Biochemist: The target is the transcriptional antiterminator Rof from Pleurocapsales: MSNYTPVSCELYDHLEAIATLKQECSLTYKQENGQWAKARGKIVDVYAADGADWCKLSDDTVIRLDQIEDFESN

The starting nanobody, numbered sequentially along its chain, is: QVQLVESGGGLVQPGGSLRLSCAASGFTISKAILYWVRQAPGKGPEWLSHMGRSGGRVKYTDSVKGRFTISRDNAKNTLYLQMNSLKPDDTAVYYCVALDVDNGLKEYWGQGTQVTVSS

Modelled complex:
């Protein structure tokens, strides 16, 4: 498990707003193995666990917030 | 065909400043996540900073935070890196990288520009 550095409050709040508004979202993130990945769906939860913050998408994909490089909504 | 061309490198004294440019052709930079990466001799690449497609989501690695600023000009299709308070450890070849999210997450790399910080 790699070390977690908390993300900015602005990023956290933006993801929570997307979840609250039930907007379709596309996230680009770097997996723990260093490979780029992207996921598309609605964010169904933003939560803290195991010393880190996480988001869960409607397809059950779970992403640690510090892995997110960019996202777009609508 | 996609091209990224860096310019603005050179020799500068410690404490000096340089502004790097990366002119893009063959794609629109606002459609990519844009990065600056440097590689010093004998070391692996260091991913210094990036900017999201909207122009937000700006991040910097700790070694350059507060000294380097990423920016872009969509009208000129150009990415910039303003480098201030340069140190000898900043000596490297600097590359711009575009990650094309809508085309299979392809990485496009420039050929690099040399920055040398020395007395």
């Amino acid at each position: 498990m790699s070390n977690y550095t908390p993300v900015s409050c602005e990023l956290y709040d933006h993801l929570e707003a997307i979840a609250t508004l039930k907007q379709e979202c596309s996230l680009t993130y770097k997996q723990e193995n260093g490979q780029w990945a992207k996921a598309r769906g609605k964010i169904v939860d933003v939560y803290a666990a195991d010393g880190a913050d996480w988001c869960k998408l409607s397809d059950d994909t779970v992403i640690r917030l510090d892995q997110i490089e960019d996202f777009e909504s609508n | 065909q996609v091209q990224l061309v860096e310019s603005g490198g050179g020799l500068v004294q410690p404490g000096g400043s340089l502004r790097l440019s990366c002119a893009a052709s063959g794609f629109t930079i606002s459609k990519a996540i844009l990065y600056w990466v440097r590689q010093a001799p004998g070391k692996g690449p260091e991913w210094l900073s990036h900017m999201g497609r909207s122009g937000g989501r700006v991040k910097y690695t700790d070694s350059v935070k507060g000294r380097f600023t990423i920016s872009r000009d969509n009208a000129k299709n150009t990415l910039y890196l303003q480098m201030n308070s340069l140190k000898p450890d900043d000596t490297a070849v600097y590359y711009c990288v575009a990650l094309d999210v809508d085309n299979g997450l392809k990485e496009y790399w420039g050929q690099g520009t040399q920055v040398t910080v020395s007395s």

Structural biologist: Every structure and change in binding here is predicted, not measured.

Biochemist: How does the H50Y variant compare with the starting design in predicted affinity?

Structural biologist: It falls far short. His50, in CDR2, rests against target Glu69 and hydrogen-bonds to its backbone. Tyrosine may be too large there, but the variant has no reliable pose to confirm that.

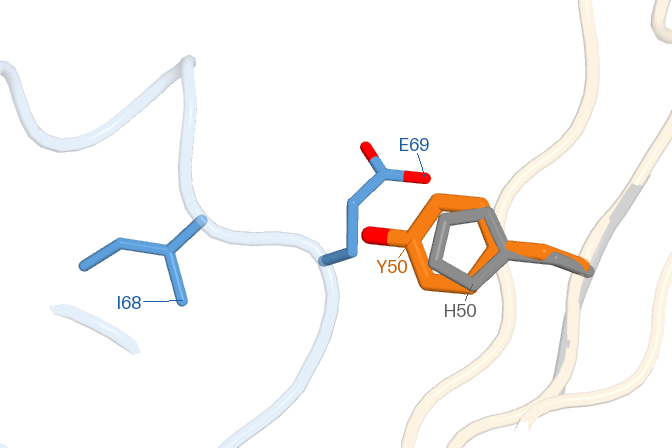
H50Y overlaid on the earlier pose near target Ile68 and Glu69, with the old side chain gray, the new one orange and target residues blue. The close-ups each come from a single predicted structure, whose polar contacts are dashed; the text counts only contacts that most of the models share.

Biochemist: Would V101Y+L105P make the modelled complex more or less stable?

Structural biologist: Much less stable. In CDR3, Val101 touches target Lys38 and bonds to it through its own backbone, while Leu105 covers target Trp36 and Ala37. The variant cannot be placed with confidence. Tyrosine's bulk or proline's rigidity could disturb the loop.

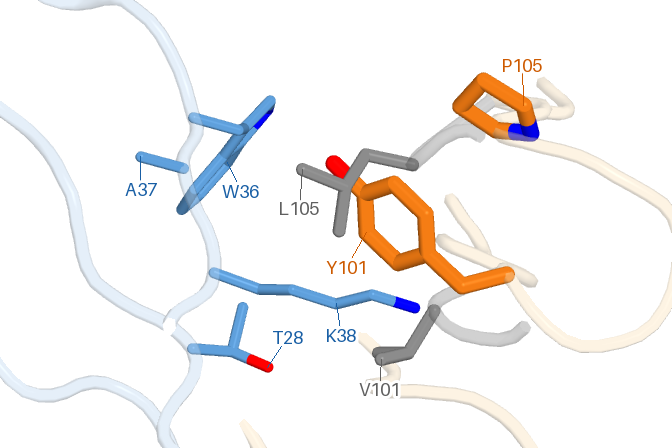
V101Y+L105P overlaid on the earlier pose near target Trp36, Ala37 and Lys38.

Biochemist: How does G52S+G56I+V58I affect the computed favourability of binding?

Structural biologist: It rises sharply, making this the working design. In CDR2, Ser52 settles against target Asp70, which glycine only grazes. Ile56 reaches target Glu10, Leu11, His14 and Phe71, where glycine has no lasting contact. Position 58 stays off the target. Binder Arg57 also trades target Phe71 for Leu11 and a backbone bond with Asp66. Burying nonpolar surface under Ile56 plausibly helps, though no substitution is isolated.

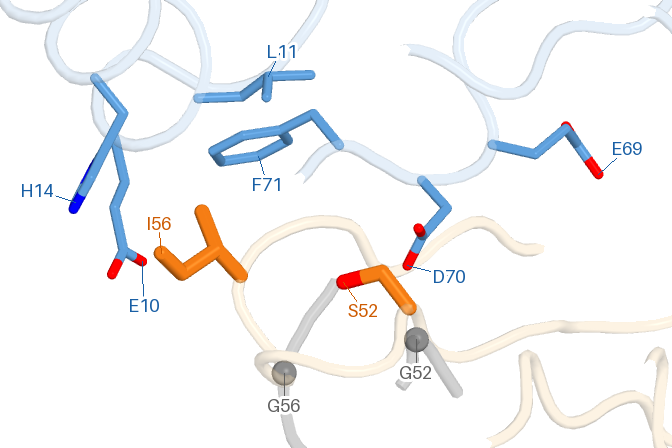
G56I and G52S with target Glu10, Leu11, His14, Asp70 and Phe71.

Biochemist: How does Y35A+L99F compare with that working design?

Structural biologist: Its predicted affinity is far lower. Tyr35 in CDR1 and Leu99 in CDR3 both lie against target Trp36, and Tyr35 hydrogen-bonds to target Glu69. No dependable pose emerges. Alanine lacks the ring and hydroxyl, and phenylalanine may fit poorly in leucine's space.

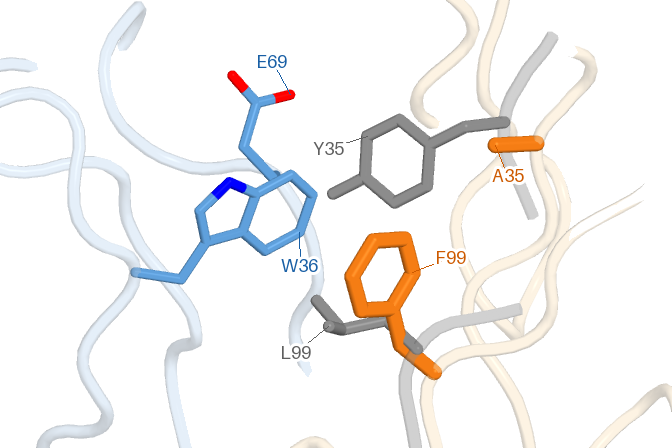
Y35A+L99F with target Trp36 and Glu69.

Biochemist: If S52P goes in, is the complex more or less stable?

Structural biologist: Far less stable, by prediction. Binder Ser52 sits against target Asp70, whereas the proline variant's placement is uncertain. Proline restricts the backbone and removes its amide hydrogen, so it may distort CDR2 in a way glycine and serine do not.

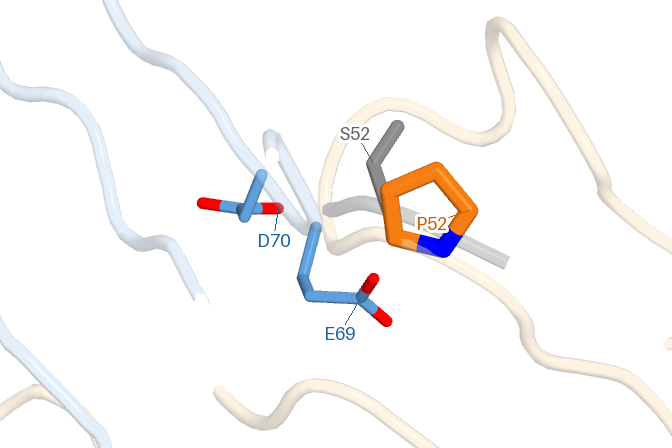
S52P with target Glu69 and Asp70.

Biochemist: What does R57Y+E107R do to the favourability of binding?

Structural biologist: It is predicted to go down. Binder Arg57 hydrogen-bonds to the backbones of target Asp66 and Ile68. Tyrosine bonds to target His14 instead and lies on Glu10, Leu11 and Phe71, while binder Ile56 loses Leu11 and His14, suggesting competition for one patch. In CDR3, Arg107 meets target Trp36 more fully than glutamate does, but any benefit is outweighed.

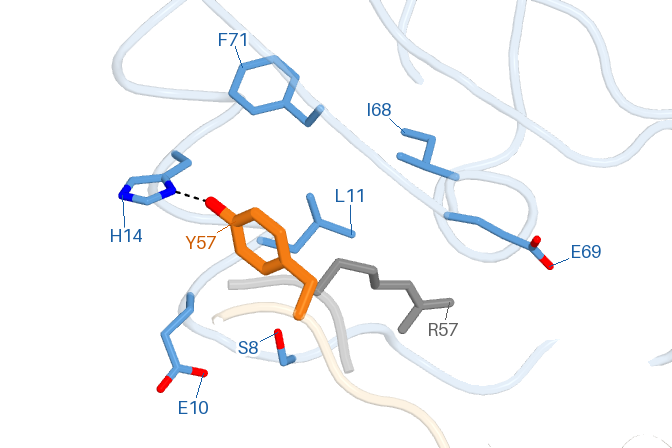
R57Y with target Glu10, Leu11, His14, Ile68 and Phe71.

Biochemist: Where does I33N+R53V stand in predicted affinity?

Structural biologist: Far below the working design, with no trustworthy pose. Ile33 in CDR1 contacts target Thr28 and Asp70, and Arg53 in CDR2 forms salt bridges with target Asp70 and Glu72. Asparagine makes a nonpolar contact polar, and valine removes the complementary charge. Either could be responsible.

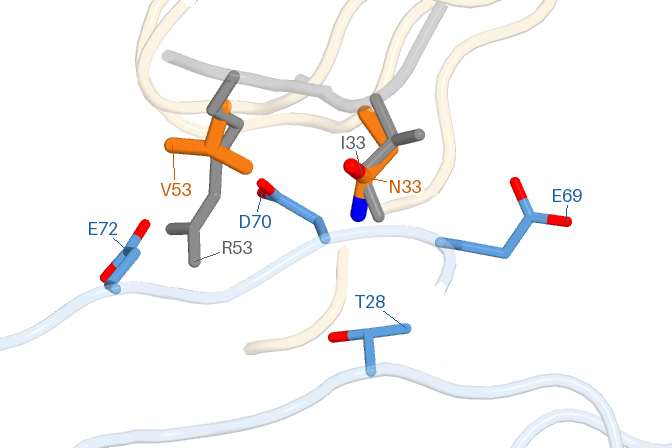
I33N+R53V with target Thr28, Asp70 and Glu72.

Biochemist: Would Y35T stabilize or destabilize the modelled complex?

Structural biologist: It destabilizes it. Threonine keeps neither tyrosine's contact with target Trp36 nor its bond to Glu69, presumably because it is too short. Binder Ile33 and His50 pick up Trp36, and His50 swaps its bond to the Glu69 backbone for target Lys30, but this apparently cannot compensate.

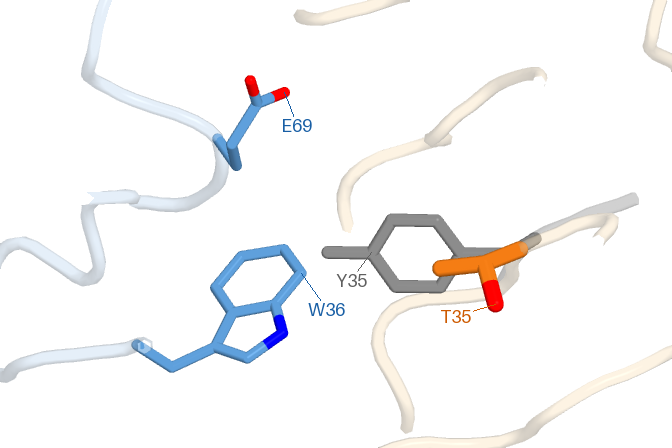
Y35T with target Trp36 and Glu69.

Biochemist: How is the computed favourability of binding affected by R53N?

Structural biologist: It drops steeply, and the binding geometry becomes uncertain. This round isolates binder Arg53, which lies along target Asp70 and Glu72 and pairs with their charges. Asparagine is polar but short and neutral, so I infer that this acidic patch needs reach, positive charge or both.

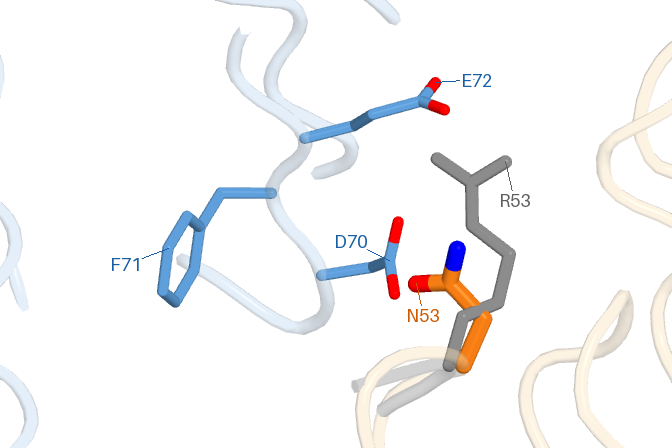
R53N overlaid on the earlier pose near target Asp70, Phe71 and Glu72.

Biochemist: How does E107Q compare in predicted affinity?

Structural biologist: It outperforms the working design and is carried forward. Binder Glu107 only brushes target Trp36, while glutamine rests against it, and binder Tyr35 gains a hydrogen bond to the same tryptophan. An amide is probably easier to bury beside that ring than a carboxylate. Arginine makes the same contact in the earlier pair, so losing the negative charge may be what counts.

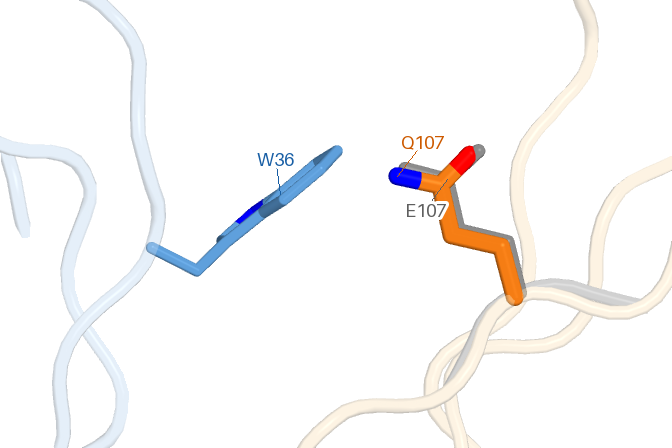
E107Q with target Trp36.

Biochemist: With L34N+H50N, is the complex expected to be more or less stable?

Structural biologist: More stable, so both substitutions join the working design. Position 34 in CDR1 has no persistent target contact either way. Binder Asn50 still touches target Glu69 but loses histidine's bond to its backbone. Meanwhile, Lys59 in CDR2 gains a salt bridge with Glu69 and a bond to the backbone of target Asp66. The smaller asparagine may make room for this, though L34N could contribute indirectly.

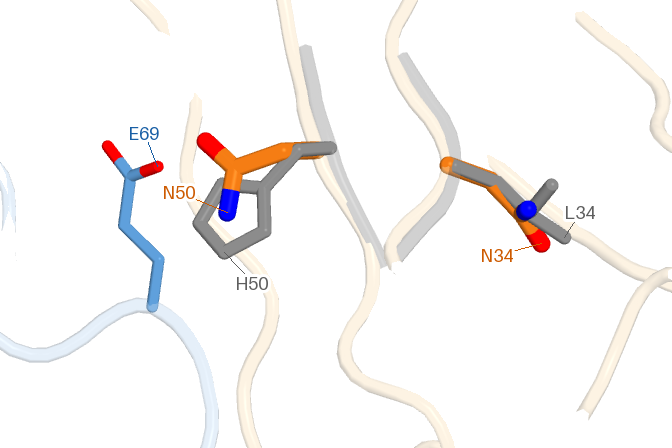
L34N+H50N with target Glu69.

Biochemist: What happens to the computed favourability of binding with N50T+K59M+L99F?

Structural biologist: It falls greatly, leaving no convincing pose. Binder Asn50 and Lys59 meet target Glu69, and binder Leu99 meets target Trp36. Methionine cannot supply lysine's salt bridge, which is one plausible cause. However, L99F also appears in an earlier large loss, and threonine's branching might matter too.

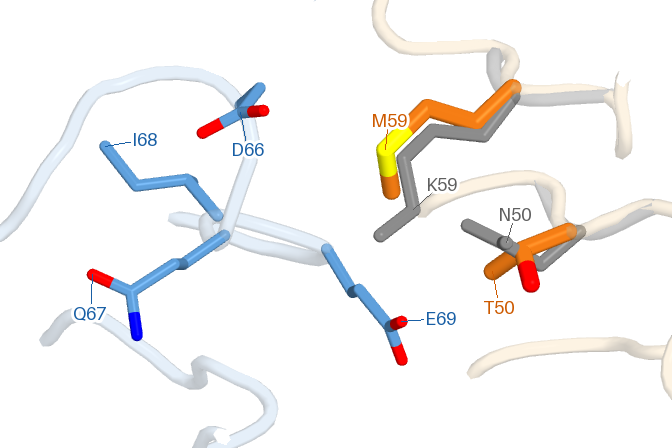
K59M and N50T overlaid on the earlier pose near target Asp66, Gln67, Ile68 and Glu69.

Biochemist: How does I56V+R57W+V101E fare against the working design?

Structural biologist: Its predicted affinity falls short. Binder Val56 merely skims target Leu11, giving up isoleucine's contacts with Glu10, His14 and Phe71. Binder Trp57 covers target Leu11, Leu15, Ile68 and Glu69, keeping the bond to the Ile68 backbone but not to Asp66. Binder Glu101 gains a salt bridge with target Lys38 and a bond to Thr28, yet sits near the like charge of Asp70. The costs seem to exceed the gains, but they cannot be separated.

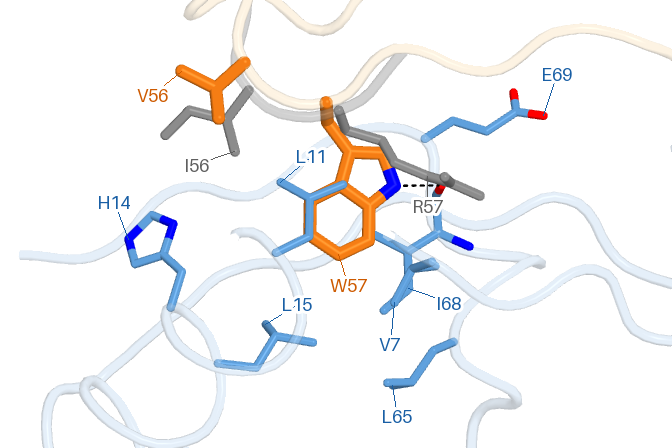
R57W and I56V with target Leu11, His14, Leu15, Ile68 and Glu69.

Biochemist: Would Y35H+L99R+V101I leave the modelled complex more or less stable?

Structural biologist: Much less stable. Binder Tyr35 bonds to target Trp36 and Glu69, binder Leu99 adjoins Trp36, and binder Val101 holds target Lys38. Histidine shortens the reach, arginine puts charge into a nonpolar contact, and isoleucine adds bulk. Without a credible pose, these remain possible explanations.

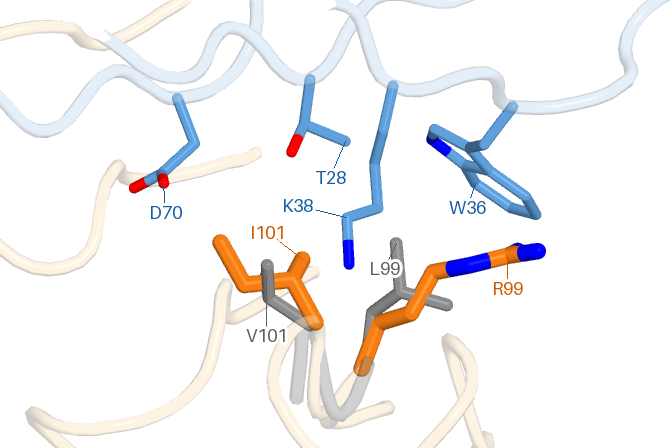
V101I and L99R overlaid on the earlier pose near target Thr28, Trp36, Lys38 and Asp70.

Biochemist: How does Y35L+I56E change the favourability of binding?

Structural biologist: The prediction is a large decrease. Binder Leu35 still touches target Trp36 but cannot make tyrosine's hydrogen bonds. Binder Glu56 loses isoleucine's contacts, perhaps repelled by target Glu10. Elsewhere, binder Arg57 lets go of target Asp66 and Glu69, and binder Gln107 of Trp36, so both regions appear disturbed.

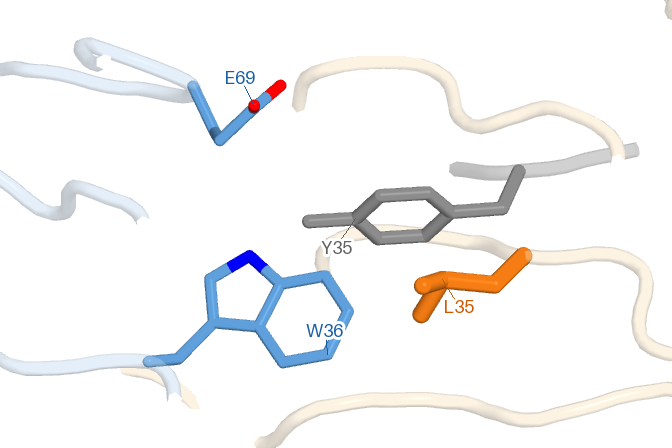
Y35L with target Trp36 and Glu69.

Biochemist: And how does R57L+L105F compare in predicted affinity?

Structural biologist: It trails the working design. Binder Leu57 contacts target Leu11, Ile68 and Glu69 but lacks arginine's bonds to the target backbone, a likely cost. Binder Phe105 covers target Trp36, Ala37 and Lys38 just as leucine does. Neighbouring contacts also shift, with binder Asp102 gaining a salt bridge to Lys38 and binder Val101 losing its packing there, so either substitution may contribute.

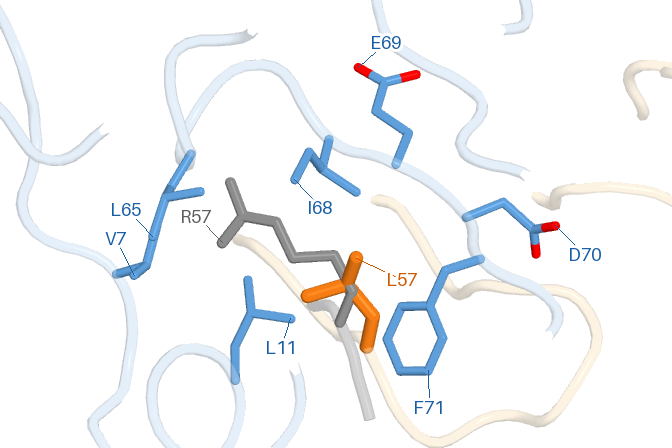
R57L with target Leu11, Ile68 and Glu69.

Biochemist: Which design comes out best overall?

Structural biologist: The one carrying L34N+H50N+G52S+G56I+V58I+E107Q, which has a confidently modelled interface and is predicted to bind far better than the start: QVQLVESGGGLVQPGGSLRLSCAASGFTISKAINYWVRQAPGKGPEWLSNMSRSGIRIKYTDSVKGRFTISRDNAKNTLYLQMNSLKPDDTAVYYCVALDVDNGLKQYWGQGTQVTVSS

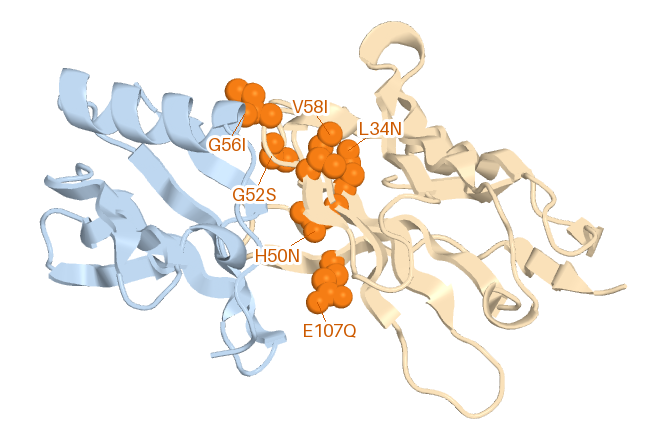
The whole final complex, with the target pale blue, the binder pale orange and side chains that differ from the start as orange spheres.

Biochemist: What does this target want from a binder?

Structural biologist: The predictions favor long, positive side chains along its acidic stretch. Binder Arg53 pairs with target Asp70 and Glu72, binder Lys59 with target Glu69, and binder Arg57 bonds to the target backbone at Asp66 and Ile68. Nearby, they favor compact residues at binder positions 50 and 52, and a hydrophobic Ile56 spanning target His14 and Phe71, although those gains come from combined substitutions.

Around target Trp36, they favor the binder's Tyr35, with its ring and hydroxyl, aliphatic Leu99 and Leu105, and neutral Gln107. Binder Ile33 and Val101 add nonpolar contact with target Thr28 and Lys38, respectively.

In the binder, they argue against tyrosine at 50, proline at 52, and shortening Tyr35 or Arg53. Less directly, they discourage replacing Arg57 or Lys59, or placing acidic side chains near target Glu10 or Asp70.